Student: The target is a glycolipid-binding protein from Limimaricola, possibly just one domain of it: MTGTTVASVIWHRLDRDGTDRCRMARVEGGWLLVGHARWDEAGEVVALDYALRCDVGWRCTGADVTGFRGERPVAYRIARRDGGFALDGQEAVPGEDLDLGFTPAWMAVPLNRLDLPEARPLEVATARLRAADGGRLVALEHGFCRVRGGLDHAIPGLGRDARLGLHESGFVTEDPGLWHGAVHPGD

The starting nanobody is: QVQLVESGGGLVQAGGSLRLSCTASGYISGIYNMAWYRQAPGKERELVAAIQSFGSTLYADSVKGRFTISRDNTKNTVSLQMDSLKPEDTAVYYCNAFVMGRGSSRGEQFWGQGTQVTVSS

Structure prediction before any mutation:
Amino acid sequence: MTGTTVASVIWHRLDRDGTDRCRMARVEGGWLLVGHARWDEAGEVVALDYALRCDVGWRCTGADVTGFRGERPVAYRIARRDGGFALDGQEAVPGEDLDLGFTPAWMAVPLNRLDLPEARPLEVATARLRAADGGRLVALEHGFCRVRGGLDHAIPGLGRDARLGLHESGFVTEDPGLWHGAVHPGD
Amino acid sequence: QVQLVESGGGLVQAGGSLRLSCTASGYISGIYNMAWYRQAPGKERELVAAIQSFGSTLYADSVKGRFTISRDNTKNTVSLQMDSLKPEDTAVYYCNAFVMGRGSSRGEQFWGQGTQVTVSS
Repeated sequence: MTGTTVASVIWHRLDRDGTDRCRMARVEGGWLLVGHARWDEAGEVVALDYALRCDVGWRCTGADVTGFRGERPVAYRIARRDGGFALDGQEAVPGEDLDLGFTPAWMAVPLNRLDLPEARPLEVATARLRAADGGRLVALEHGFCRVRGGLDHAIPGLGRDARLGLHESGFVTEDPGLWHGAVHPGD
Repeated sequence: QVQLVESGGGLVQAGGSLRLSCTASGYISGIYNMAWYRQAPGKERELVAAIQSFGSTLYADSVKGRFTISRDNTKNTVSLQMDSLKPEDTAVYYCNAFVMGRGSSRGEQFWGQGTQVTVSS
């Protein structure tokens, strides 16, 4: 919550009616991404606040996600455990990074941490939050390859390939068919 | 362990205003959001308004533009300003707090006792 904001972003979903607002802040001991996502899903509004916490080296240490799915309040507390992440103290799911699933904000974490040389594919193991059905983490691999004009992104487990647009902060500005984002500098 | 005390209900003429207030007491750690629900006779309890952990608000379509939720964190108080009241707003209004559980718990809801709002024509 406190700290110095270095960037903020407003995303609009392209696949359905929805928005996501996030700020990236330098805080004591690391980095914080704090956001609010709101979208329509299956005839109800989903509105989630999230905080994604990282150490000074951009290693995710955990997240809190809270809000409403329709009229039902929900919360997920996620912490790094034993080479992965645990949701609400449940058994850990392997992953280097936490993929929140409903927001592109999480990608700024590995994109600020990793050295991505042009034309060299890298794989990032994630624990991905599936917020529906009471919430759980599942293992999901992401592929990234920096190219001229963008970042190639693959999710083989979902059959997704795309060329992302990026801002220098690490926020995604373009994910074709899914997100368009406008980034603003912090004060 | 968390207790919620509502106030501000009553009888009001259509077109009038009321302000509901809810104060949380007891051990309060990690309140994620606070909300107002209402239940009219013969109907299911429905969400009216909520204020989320970082200040975002959510309103039922039927009250948008007429009701305003606000939160005073220094007093652990949430308020619902209800303007342009209609007979359809007649219900028992319940304060709700969604609080982070300790350890592995995902969260717990706490409810007030309810306060009656009656809007006469």

Tutor: Every structure and outcome here is computed, and nothing has been measured.

Student: Numbering the binder sequentially, take G30->S with N33->H in CDR1. G30 has no stable contact, and N33 rests on the target's F68. Do they reduce the predicted hold?

Tutor: No, the predicted hold becomes much firmer, and this design is the new baseline. S30 makes no stable contact either, and H33 still rests on F68. The pose shifts, so binder Y32 meets target A51 and hydrogen-bonds to D64. The gain may come from that reseating, but neither mutation can be credited alone.

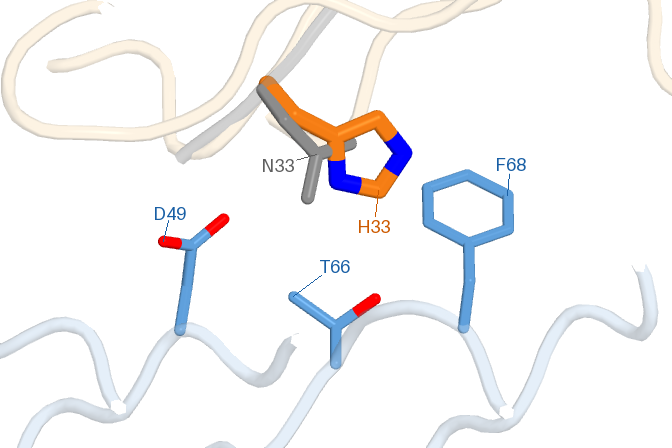
N33->H near target D49, T66 and F68, with the old binder overlaid on the new pose (old side chain gray, new orange, target blue). The close-ups each come from a single predicted structure, whose polar contacts are dashed; a bond that most other predictions lack is treated as absent in the text.

Student: Next come S29->T, M100->Q and G107->N. S29 grazes target T2, M100 lies against R53, and G107's backbone hydrogen-bonds to D64. Is the effect on affinity positive, negative or null?

Tutor: Strongly negative, as predicted, so the baseline stays. No reliable pose emerges. A more polar residue at 100 or a side chain at 107 might unsettle CDR3, but the cause is unresolved.

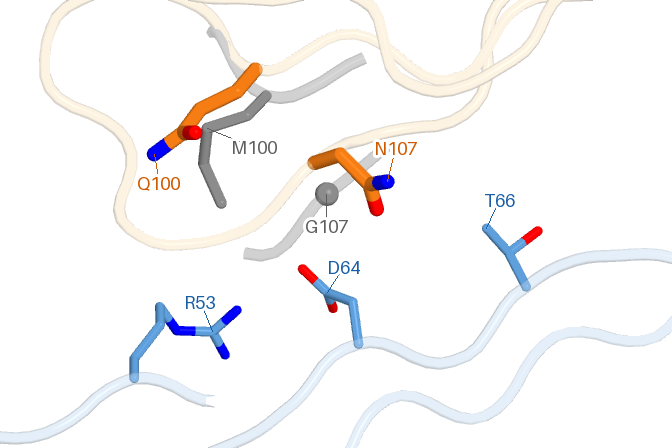
G107->N and M100->Q overlaid on the baseline pose, near target R53, D64 and T66.

Student: Would Q52->F, S53->E and E108->R strengthen the grip? Q52 touches target H36, A47, D49 and F68, hydrogen-bonding to A47's backbone and D49. S53 also bonds to D49, and E108 brushes R77.

Tutor: No, the predicted grip is far weaker. F52 keeps those neighbors without the hydrogen bonds, E53 forms a salt bridge with target R23, and R108 still only brushes R77. The pose moves, and binder Y32 leaves D64. The lost bonds may outweigh the new bridge.

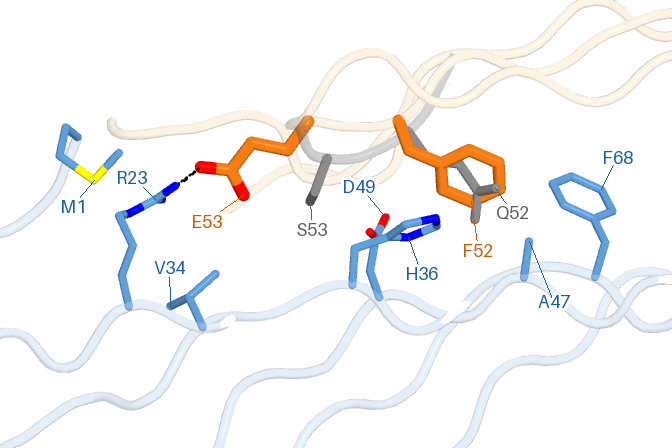
Q52->F and S53->E with target R23, H36, A47, D49 and F68.

Student: Can S53->L with F54->D be regarded as beneficial? S53 bonds to target D49, while F54 lies against R21, G35 and H36.

Tutor: No, the pair is predicted to be very detrimental, with no dependable pose. Leucine cannot make serine's side-chain hydrogen bond, and aspartate replaces a broad ring with a small charged group. Either could matter.

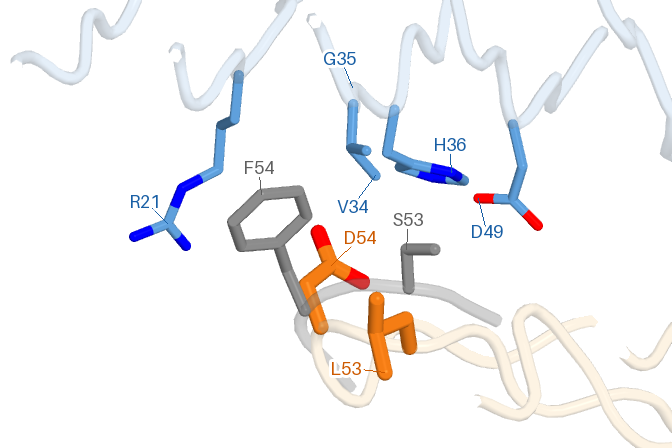
S53->L and F54->D overlaid on the baseline pose, near target R21, G35, H36 and D49.

Student: Suppose S53->Y alone replaces that serine bonded to target D49. What happens to binding?

Tutor: Predicted binding drops sharply, and the binder finds no convincing placement. In this baseline, the serine's bonds may help position CDR2, leaving a large ring hard to accommodate.

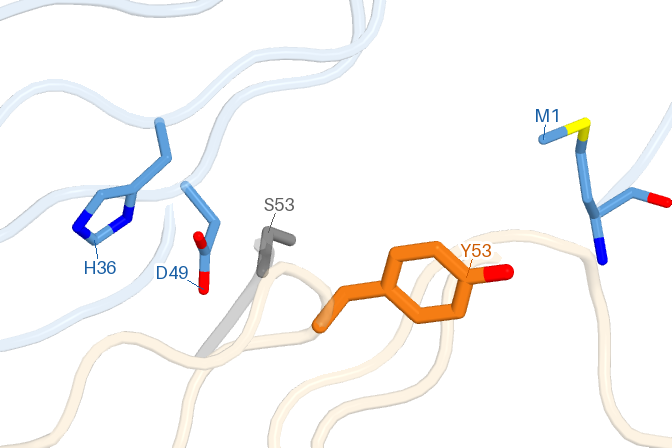
S53->Y overlaid on the baseline pose, near target M1, H36 and D49.

Student: Does F54->L, at the ring lying on target R21, G35 and H36, reduce the hold?

Tutor: Yes, the predicted hold is greatly reduced, and the pose becomes uncertain. Leucine is hydrophobic too, so shape probably matters: a flat ring can lie close over a glycine in a strand, where a branched chain fits less well.

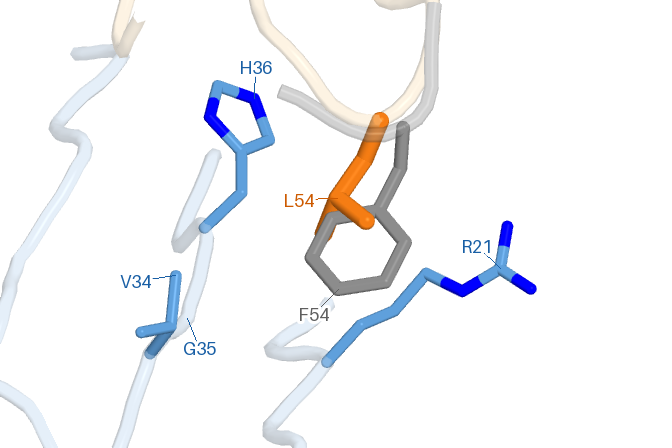
F54->L overlaid on the baseline pose, near target R21, V34, G35 and H36.

Student: What effect does Q52->L have? The glutamine hydrogen-bonds to target A47 and D49 and touches H36 and F68.

Tutor: A strongly negative one on predicted affinity. L52 touches D49, G67 and F68 but gives up H36 and A47. The pose shifts, and binder S53 loses its bonds to D49. Leucine seems to offer too little coverage to make up for the polar contacts.

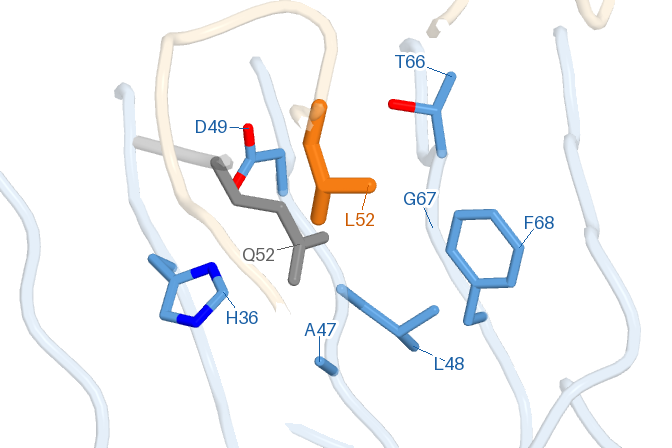
Q52->L with target H36, A47, D49, G67 and F68.

Student: Would F54->Y with G107->D strengthen the grip? F54 covers target R21, G35 and H36, and G107's backbone bonds to D64.

Tutor: No, the modelled grip weakens greatly, with no trustworthy pose. The added hydroxyl may not fit, or the aspartate may be repelled by D64. This design cannot separate the two.

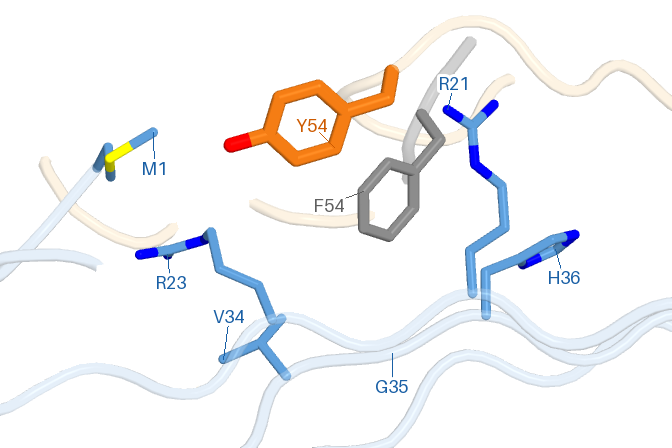
F54->Y overlaid on the baseline pose, near target R21, R23, G35 and H36.

Student: Is L58->Y beneficial? That CDR2 leucine sits against target F68.

Tutor: No, it is predicted to be highly detrimental, and no clear pose remains. Binder H33 and Q52 also gather around F68, so there may be no room for a longer, rigid side chain.

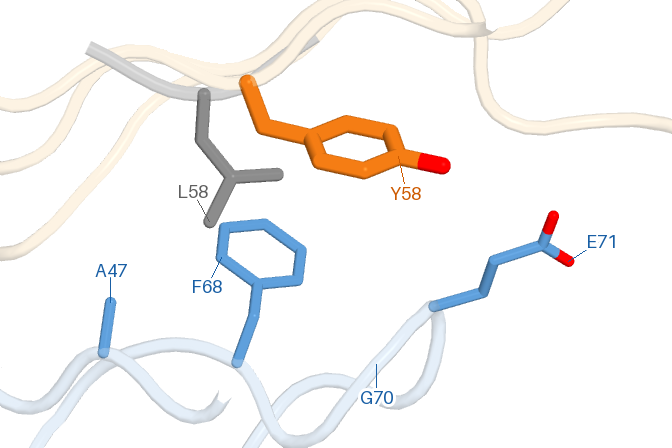
L58->Y near target A47, F68, G70 and E71.

Student: And if F54->N replaces the ring on target R21, G35 and H36, what happens?

Tutor: Predicted binding decreases greatly. N54 retains only H36. Nearby, binder Q52 leaves F68, S53 loses its backbone bond to D49, and S56 its bond to H36. The ring appears to brace the whole loop.

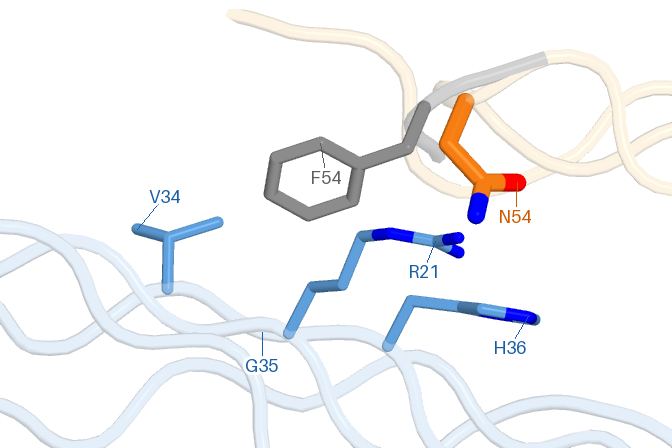
F54->N with target R21, V34, G35 and H36.

Student: Does G107->F reduce the hold? The glycine offers just its backbone bond to target D64.

Tutor: Yes, the predicted hold is plainly reduced. F107 keeps that bond, adds one to R77, and spreads over D49, Y50, A51, D64 and T66. However, the pose shifts and binder Y32 loses A51 and D64. The ring seems to compete for an occupied spot.

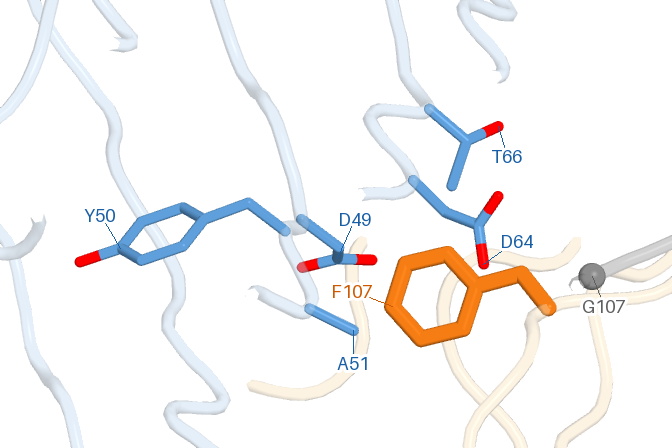
G107->F with target D49, Y50, A51, D64 and T66.

Student: How do F54->L, S56->T and L58->N affect affinity? F54 covers target R21, G35 and H36, S56 hydrogen-bonds to H36 and R38, and L58 touches F68.

Tutor: Very negatively, by prediction, with no settled pose. F54->L has a similar effect alone, so this says little about the other mutations.

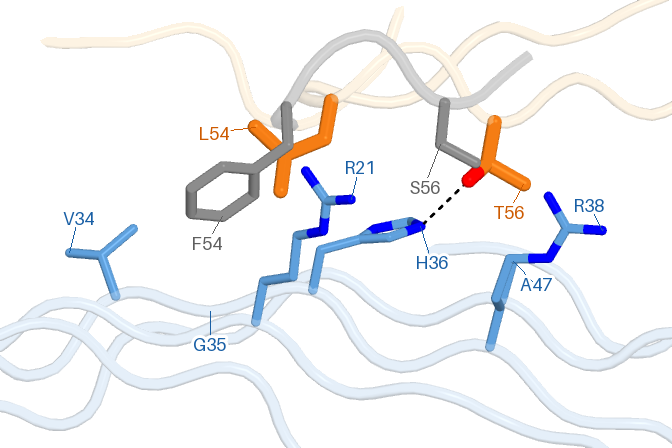
F54->L and S56->T near target R21, G35, H36 and R38.

Student: Would S29->Q, Y32->N and F98->L strengthen the grip? S29 skims target T2, Y32 touches A51 and bonds to D64, and F98 rests on T66 and A75.

Tutor: No, predicted binding stays roughly where it was, and the baseline is kept. Q29 has no lasting contact, N32 touches T66, and L98 keeps both partners. As the pose shifts, binder F54 trades R21 and G35 for V34 and D49, which may offset the losses.

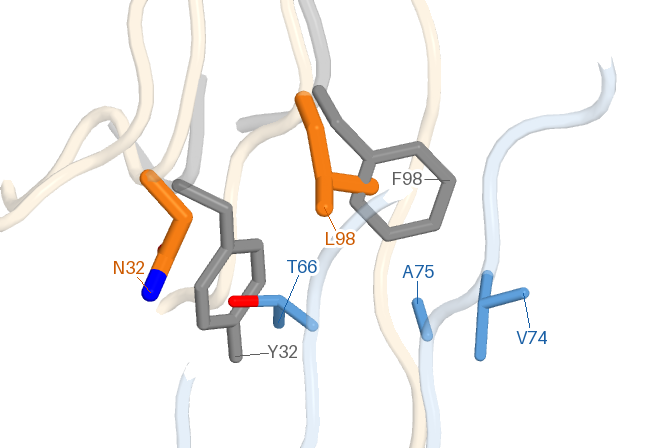
Y32->N and F98->L near target T66, V74 and A75, with the old binder overlaid on the new pose.

Student: Can Q52->F, S105->L and G107->P be regarded as beneficial? Q52 bonds to target A47 and D49 between H36 and F68. The backbones of S105 and G107 bond to R53 and D64, respectively.

Tutor: Yes, the predicted benefit is large, and this becomes the baseline. F52 spans H36, A47, D49, G67 and F68. L105 keeps the backbone bond and adds packing against V27 and R53. P107 rests on D64 and makes a backbone bond to R77. Binder H33 picks up a backbone bond to D49, while S53 lets go of it. Broader nonpolar contact and a stiffer CDR3 may both help. Q52->F also appears in a much poorer design, so it cannot take the credit alone.

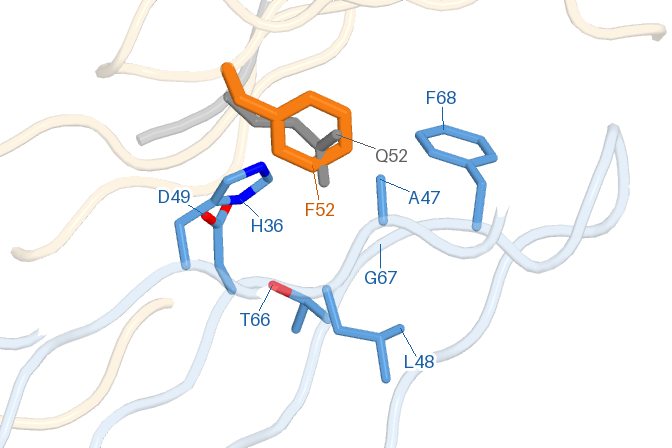
Q52->F with target H36, A47, D49, G67 and F68.

Student: What happens with L105->I and R106->K? L105 touches target V27 and R53. R106 forms a salt bridge with D64 and lies against R77, close to the positive charges of both R77 and R53.

Tutor: Predicted binding decreases sharply. I105 loses V27 and the backbone bond to R53. K106 loses D64 and R77 but stays beside R53's like charge. These swaps look conservative, yet leucine's branching and arginine's long, flat tip may be what reach those partners.

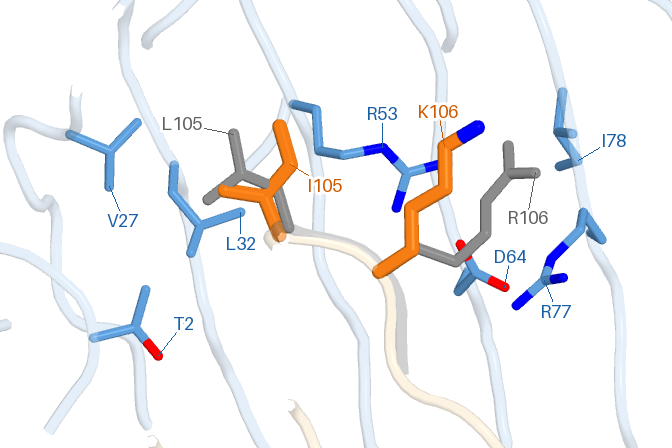
L105->I and R106->K with target V27, R53, D64 and R77.

Student: Does S53->Y reduce the hold on this baseline, where S53 has no stable target contact?

Tutor: No, the predicted hold becomes plainly firmer, and this is the new baseline. Y53 lies against target R23 and V34, hydrogen-bonds to R23, and restores the backbone bond to D49. Earlier, the same mutation removed a bonded serine. Here it replaces an idle one, which probably helps explain the reversal.

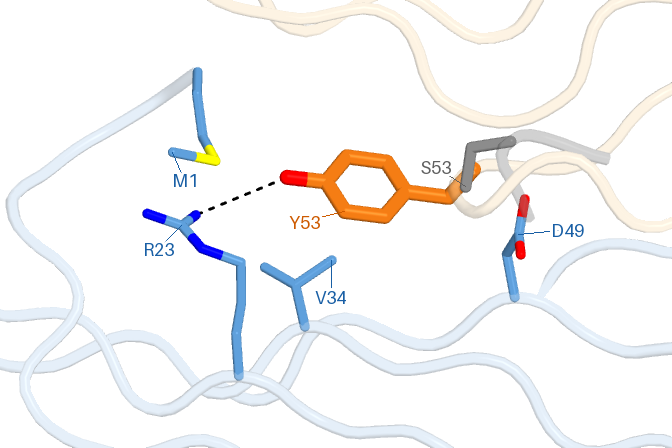
S53->Y with target M1, R23, V34 and D49.

Student: Is the effect of S29->R, Y32->F and F52->Y positive, negative or null? S29 bonds to target T2, Y32 touches V34 and A51, and F52 covers H36, A47, D49 and F68.

Tutor: Plainly negative in the prediction. R29 still contacts T2, F32 adds D49, and Y52 bonds to the backbones of A47 and F68. But Y52 stops packing against F68, binder Y53 loses R23, and H33 loses a bond to T66. The new bonds may pull CDR2 from a better fit.

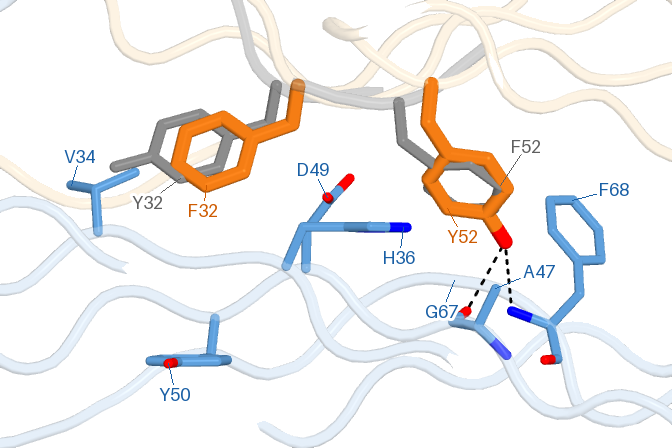
F52->Y and Y32->F with target V34, H36, A47, D49 and F68.

Student: Would F52->R with P107->E strengthen the grip? F52 sits on target H36, A47, D49 and F68, and P107 on D64.

Tutor: No, the predicted grip weakens greatly, and no credible pose is found. Arginine puts charge where a ring fitted, and glutamate brings like charge toward D64. Either may be responsible.

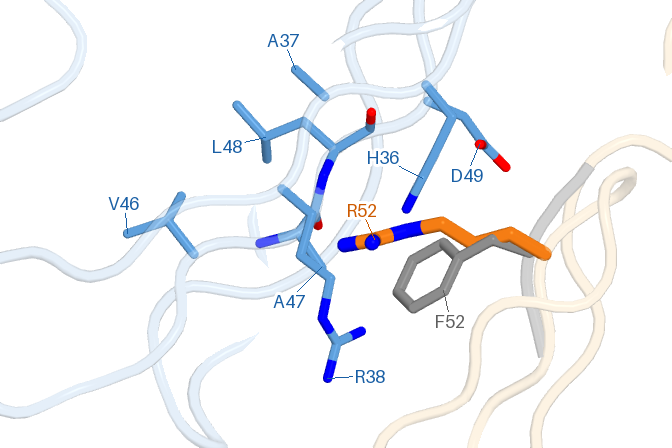
F52->R overlaid on the baseline pose, near target H36, R38, A47 and D49.

Student: Which design comes out best?

Tutor: The one carrying G30->S, N33->H, Q52->F, S53->Y, S105->L and G107->P. Its modelled interface is confident, and it is predicted to bind far better than the start: QVQLVESGGGLVQAGGSLRLSCTASGYISSIYHMAWYRQAPGKERELVAAIFYFGSTLYADSVKGRFTISRDNTKNTVSLQMDSLKPEDTAVYYCNAFVMGRGSLRPEQFWGQGTQVTVSS

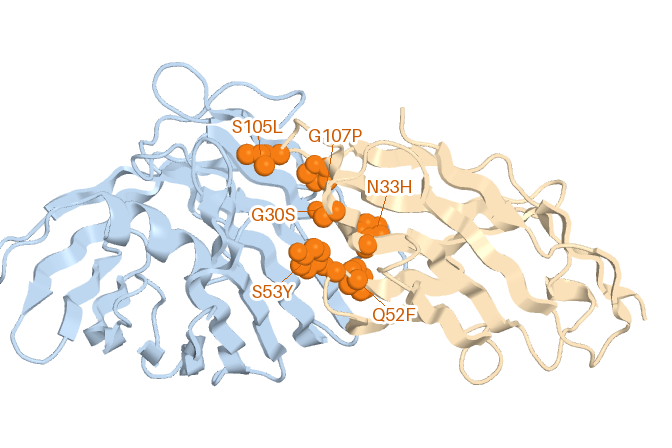
The final complex, with the target pale blue, the binder pale orange and the mutated side chains as orange spheres.

Student: So what does this target want from a binder?

Tutor: The predictions favor aromatic CDR2 side chains laid across its strands. Binder F54, over target R21, R23, G35 and H36, has the clearest support, since every design replacing it fares far worse. F52 suits the stretch from H36 to F68, and Y53 suits R23 and V34, though both depend on the surrounding mutations.

Target F68 is cradled by binder Y37, L47, A50 and L58, with leucine favored over tyrosine at 58. Hydrogen bonds run from binder H33 to target D49 and T66, and from binder S56 to target H36 and R38. In CDR3, the favored set is leucine at 105 against V27 and R53, arginine at 106 bridging to D64, and a compact proline at 107.

The predictions argue against leucine or small polar residues at 54, leucine at 52 and a bulky ring at 107. Charge at 52, 53 or 107 also looks unfavorable, although it appears only alongside other mutations. Even conservative swaps deserve caution, as do new contacts that displace existing ones.